ALKBH2 is a DNA repair enzyme that removes alkylation damage from bases by oxidation. The site studied here combined a partly hydrophobic pair of strands with neighboring loops rich in charged residues.

Target sequence: MDRFLQKTAPGVLLGKTAKQKPTREEAGEDGGMAEKRPRRETPGDTSHQAGLSWRQIRGEGLNCDYTILFGKAEADKIFRELEQDVEYFTGALARVQVFGKWHDVPRKQATYGDAGLTYTFSGLTLSPKPWLPVLERIRDRVSDVTGQTFNFVLVNRYKDGCDHIGEHRDDERELASRSPIASVSFGACRDFFFRHKASRGKPGGRPGDTVRLQLAHGSLLMMNHPTNTHWYHSLPVRKKVLAPRVNLTFRKILPKK

Starting minibinder, 63 residues: DEEEEELKEALRKGLKDDPQMAILADAFFKYDEDGFKEEFGLTDEEFEILKKQFESIIKKYRR

In the starting complex, binder L24, F40, L42 and I49 covered the hydrophobic stretch formed by target V96, V98 and F99. Binder K30 to D32 ran along target G166 to R169, and binder E39 formed a salt bridge with target R107. All structures were generated by computer, and every effect on binding was predicted from them rather than measured.

## Trial 1: I23F+D32P

One would expect the I23F+D32P variant to bind more weakly than the starting design, which remained the running best. The variant could not be placed reliably. Binder I23 had touched target S122, while D32 had formed a backbone hydrogen bond with target E167 and salt bridges with target R195 and R200. Proline lacks both charge and an amide hydrogen and may have disrupted these contacts, although its effect was not isolated.

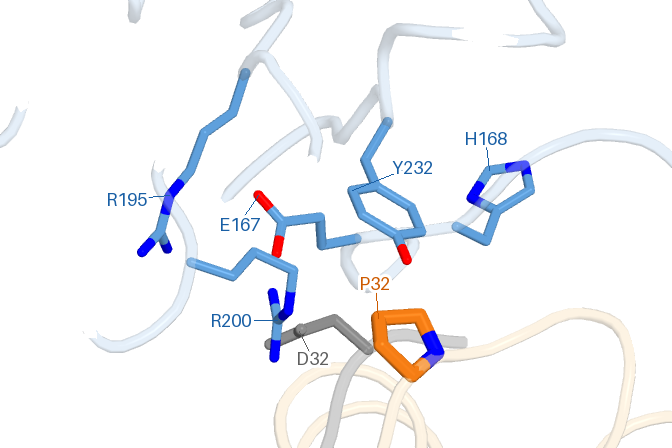
D32P near target E167, R195 and R200, with the old side chain gray, the new one orange and target residues blue. Throughout, dashed lines are the polar contacts of just the one model drawn; only those that persist from model to model count as bonds in the text.

## Trial 2: E2D+R63E

E2D+R63E seemed largely inconsequential for predicted binding and was not retained. Neither position made lasting contact with the target before or after. The binder shifted and its E5 gained a salt bridge with target R173, without evident benefit.

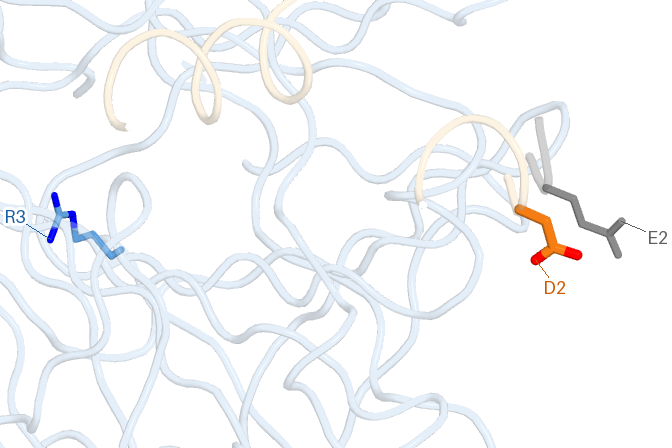
E2D shown with target R3.

## Trial 3: E4V+I23L+L24I+E38K

E4V+I23L+L24I+E38K was predicted to leave the binder far less able to bind and was discarded. No dependable binding geometry emerged. Binder I23 had rested on target S122, L24 on target V96 and V98, and E38 on target H164, while E4 had no stable partner. Altered branching at positions 23 and 24 may have spoiled the fit despite preserving hydrophobicity, but no single change could be blamed.

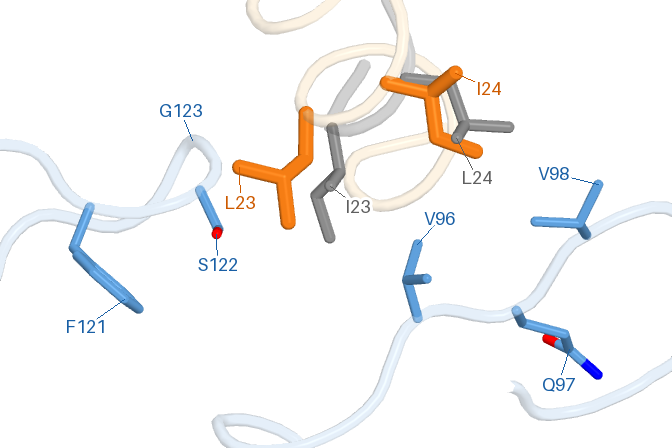
I23L+L24I laid onto the earlier pose, with target V96, V98 and S122.

## Trial 4: E2Q+R12V

Following E2Q+R12V, the target was expected to be bound about as well as by the running best, which stayed in place. Binder V12 removed a positive charge near target R173, and position 2 remained out of contact. The binder shifted and its E5 again paired with target R173. Easing this repulsion apparently mattered little.

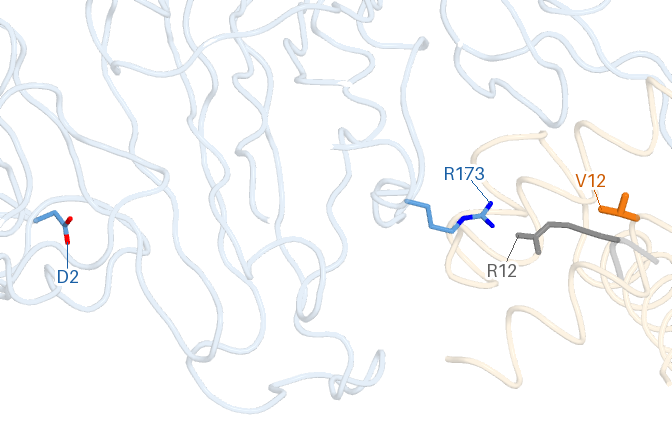
R12V shown with target D2 and R173.

## Trial 5: Y31F+E39D

Y31F+E39D rendered the binder more potent in predicted binding, and the variant became the running best. Binder F31 gave up the tyrosine's hydrogen bond to target R107 but packed against target I165 as well as G166 and H168. The shorter D39 left target P106, kept the salt bridge to target R107 and gained a hydrogen bond to the backbone of target G166.

The binder shifted, and its D32 lost the salt bridge with target R195. Together, the smaller side chains probably fitted this loop more closely.

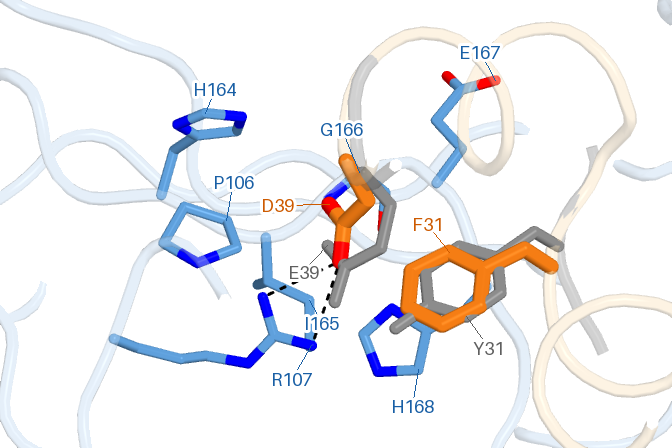
Y31F+E39D with target R107, I165, G166 and H168.

## Trial 6: L24Q+D26H+E38S+F40D

Relative to the running best, L24Q+D26H+E38S+F40D greatly weakened the computed association and was rejected. The variant's placement was uncertain. Binder L24 and F40 had covered target V98 and V96, respectively, while D26 and E38 had touched target S122 and H164. Burying polar or charged groups against valines is costly, which offers a plausible but untested explanation.

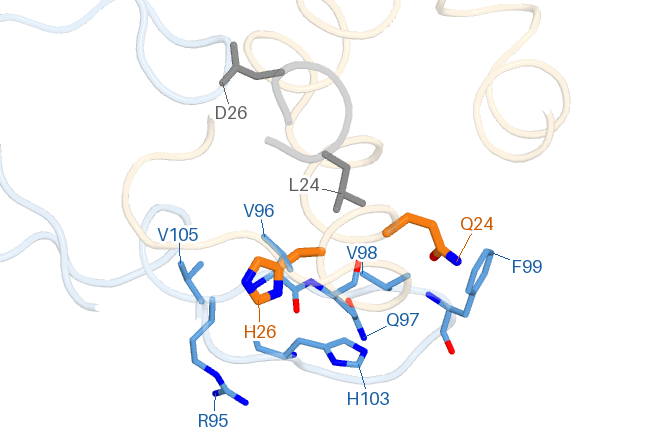
L24Q+D26H laid onto the earlier pose, with target V96, Q97 and V98.

## Trial 7: D32T

One would expect the D32T variant to bind more tightly than the running best, and it was carried forward. Binder T32 kept the backbone hydrogen bond with target E167 and the packing against target Y232. It also replaced a like-charge encounter with target E167 by a further hydrogen bond. This single change suggested that a neutral hydroxyl beside the glutamate was worth more than the lost salt bridge to target R200.

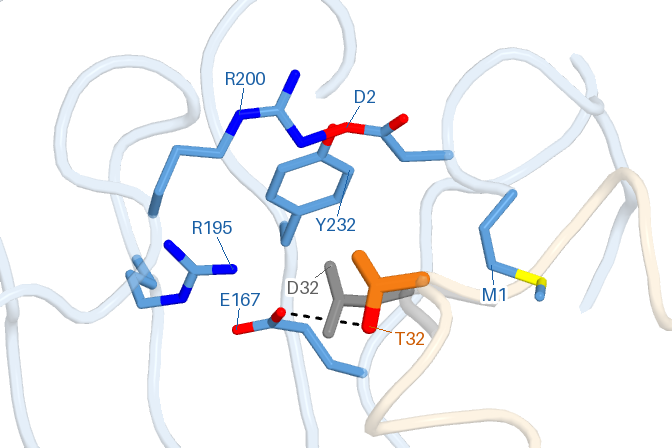
D32T with target E167, R200 and Y232.

## Trial 8: K8S+I23A

K8S+I23A seemed to have little consequence for predicted binding and was not kept. Binder position 8 had no persistent contact in either form. A23 still touched target S122 but no longer reached target V96. As the binder shifted, its Q20 also lost contact with target V96 and a hydrogen bond to target Q97. The contacts did not explain why these losses were tolerated.

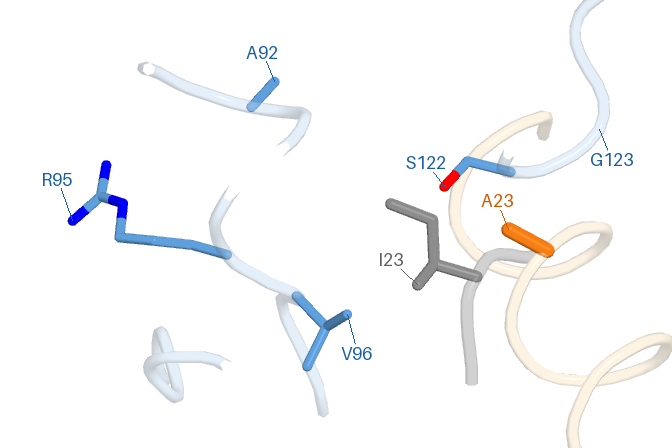
I23A with target V96 and S122.

## Trial 9: L7Y+D26N+F31Y+T32P

L7Y+D26N+F31Y+T32P was predicted to leave the binder much less able to bind and was dropped. In a shifted pose, binder P32 lost the hydrogen bonds to target E167, Y31 moved to target R3 and F4, and D39 lost its bonds to target R107 and G166. Binder N26 lay against target S122 and G123, while Y7 had no stable partner. As in trial 1, proline may have disrupted the backbone pairing, though again it was not tested alone.

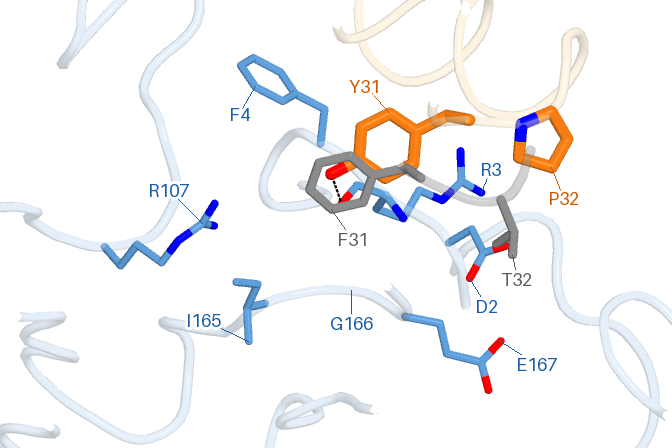
F31Y+T32P with target R3, F4, G166 and E167.

## Trial 10: Q20N+A22L

Following Q20N+A22L, the target was expected to be bound better, and this variant became the running best. Binder N20 preserved the hydrogen bond to the backbone of target Q97 but gave up packing against target V96 and W102. Binder L22 only grazed target S122 and G123, where alanine had made no lasting contact. These contacts did not clearly account for the gain.

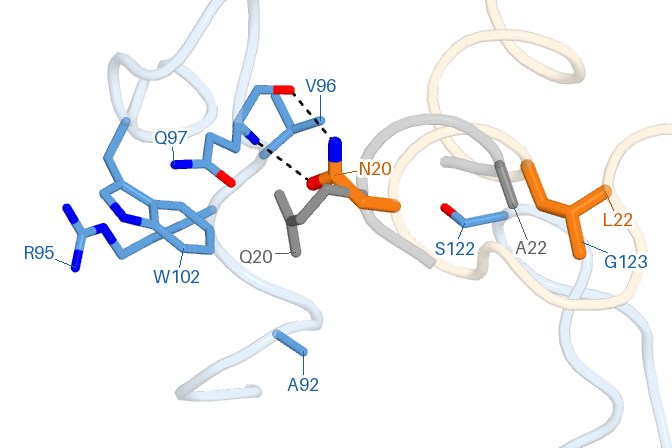
Q20N+A22L with target Q97, W102, S122 and G123.

## Trial 11: E4R+L15V+D26T+E38K

E4R+L15V+D26T+E38K rendered the binder more potent in modelled binding, and all four changes were adopted. Binder T26 stayed against target S122 and added packing and a hydrogen bond to the backbone of target G123. Nearby, binder L22 settled onto target G123 and I23 onto target V96.

Binder K38 kept a backbone hydrogen bond to target H164, V15 stayed out of contact, and R4 came near the like-charged target R169. Closer packing around T26 was the likeliest source of the gain, but was not isolated.

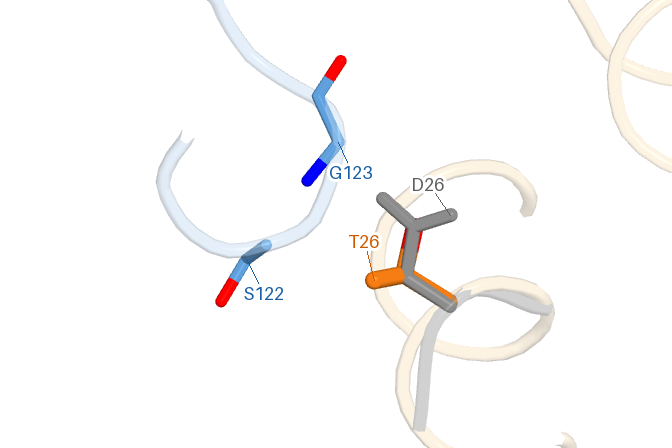
D26T with target S122 and G123.

## Trial 12: K30E+D39F

Relative to the running best, K30E+D39F sharply weakened the predicted association and was rejected. Binder E30 lost the backbone hydrogen bond with target R169 and only brushed target H168. F39 lay against target V105 and P106 but could not reproduce the aspartate's bonds to target R107 and G166. The binder shifted and its T26 disengaged, suggesting that the lost polar contacts had helped to position it.

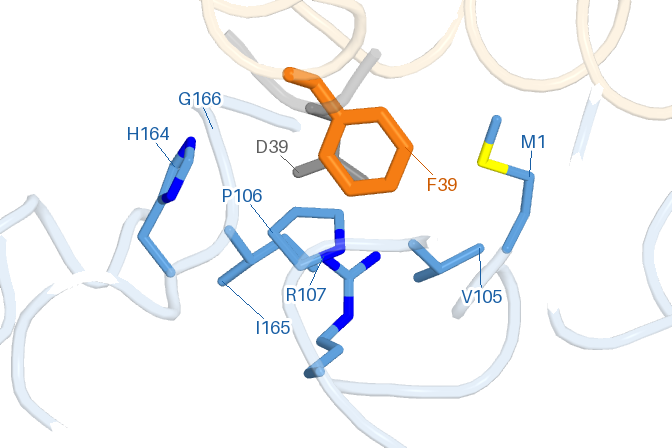
D39F with target V105, P106, R107 and G166.

## Trial 13: T26H+E46W

One would expect the T26H+E46W variant to bind far more weakly than the running best, and it was set aside. Binder H26 lost the contacts with target S122 and G123. E46 had rested on target F99 and paired with target K101, whereas W46 lay against target V96 and H103 in a shifted pose. Either ring may have been too bulky for the earlier arrangement.

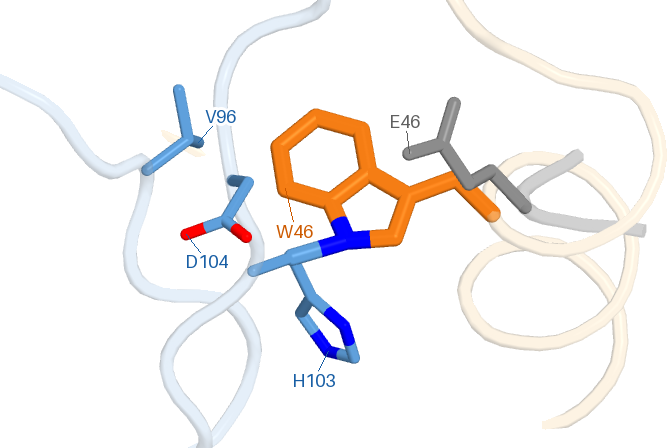
E46W with target V96 and H103, the old binder laid onto the new pose.

## Trial 14: R12H+N20S+T32Y+I49A

R12H+N20S+T32Y+I49A seemed highly unfavorable to predicted binding and was not retained. No reliable complex was obtained. Binder Y32 may have crowded the space by target E167 and Y232, while the smaller S20 and A49 may have fallen short of target Q97 and F99. Binder R12 had scarcely touched the target. The individual effects could not be separated.

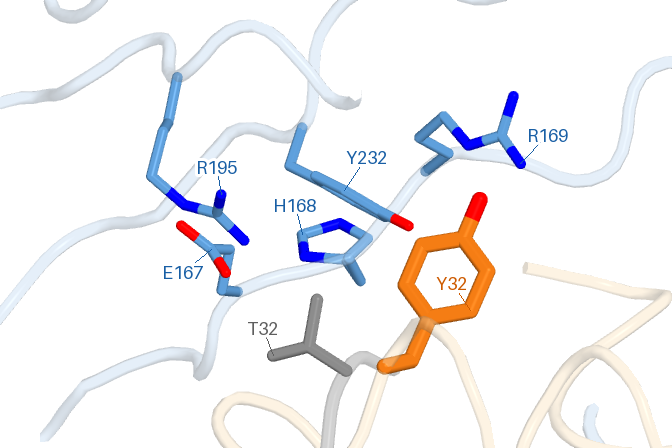
T32Y laid onto the earlier pose, with target E167 and Y232.

## Trial 15: R4L+L50Y

R4L+L50Y was predicted to leave the binder about as able to bind as before, so the running best stood. Binder L4 removed the like charge near target R169. Y50 packed against target V98 and F99, where leucine had only grazed the latter, but binder L24 and L42 lost contact with target V98. The new packing may simply have replaced the old.

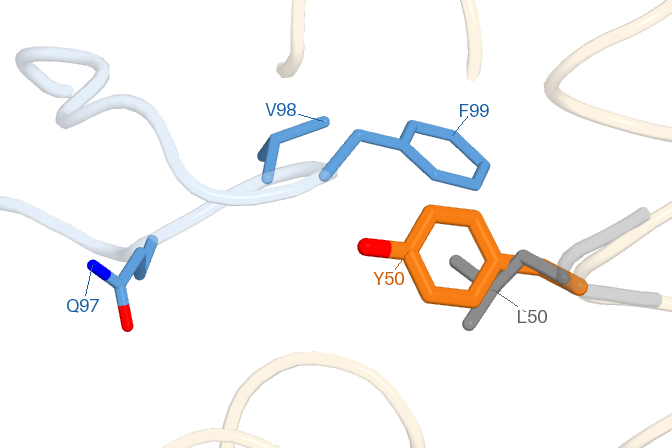
L50Y with target V98 and F99.

## Trial 16: D39S+E46L

Following D39S+E46L, the target was expected to be bound far worse than by the running best, and the changes were discarded. Binder S39 lost the salt bridge to target R107 and the hydrogen bond to target G166. L46 stayed on target F99 but could not pair with target K101, and binder T32 lost a hydrogen bond to target E167. Added packing elsewhere apparently did not compensate for removing both carboxylates.

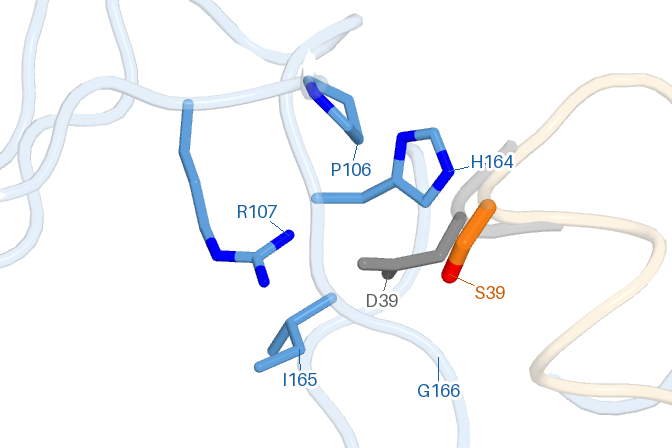
D39S with target P106, R107 and G166.

## Best design and interface preferences

The best design arose in trial 11 and carried E4R+L15V+Q20N+A22L+D26T+Y31F+D32T+E38K+E39D. It was predicted to bind far better than the start, with a confidently modelled interface.

Final sequence: DEEREELKEALRKGVKDDPNMLILATAFFKFTEDGFKKDFGLTDEEFEILKKQFESIIKKYRR

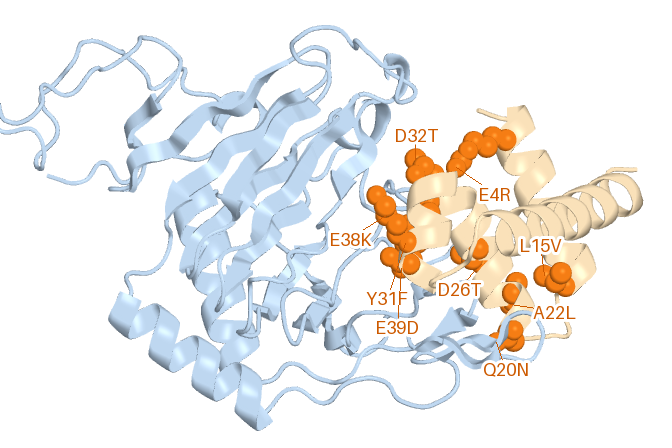
The final complex, with the target pale blue, the binder pale orange and side chains that differ from the start as orange spheres.

The predictions favored a binder whose residues 30 to 32 paired backbone to backbone with target E167 and R169. Small, neutral T32 was the only change shown to help by itself. F31 against target I165 to H168 was favored together with the short acid D39, which engaged target R107 and G166. Along the strands, the favored design kept hydrophobic L24, F40, L42 and I49 over target V96, V98 and F99, flanked by the amide of N20 at target Q97 and acidic E46 at target K101. Binder T26 supplied a compact hydrogen-bonding group at target G123.

The predictions disfavored variants with proline or tyrosine at binder position 32, histidine at 26, no acid at 39 or 46, or polar residues at 24 and 40, although each was tested alongside other changes. Changes at the binder's ends and removal of peripheral like charges made little predicted difference.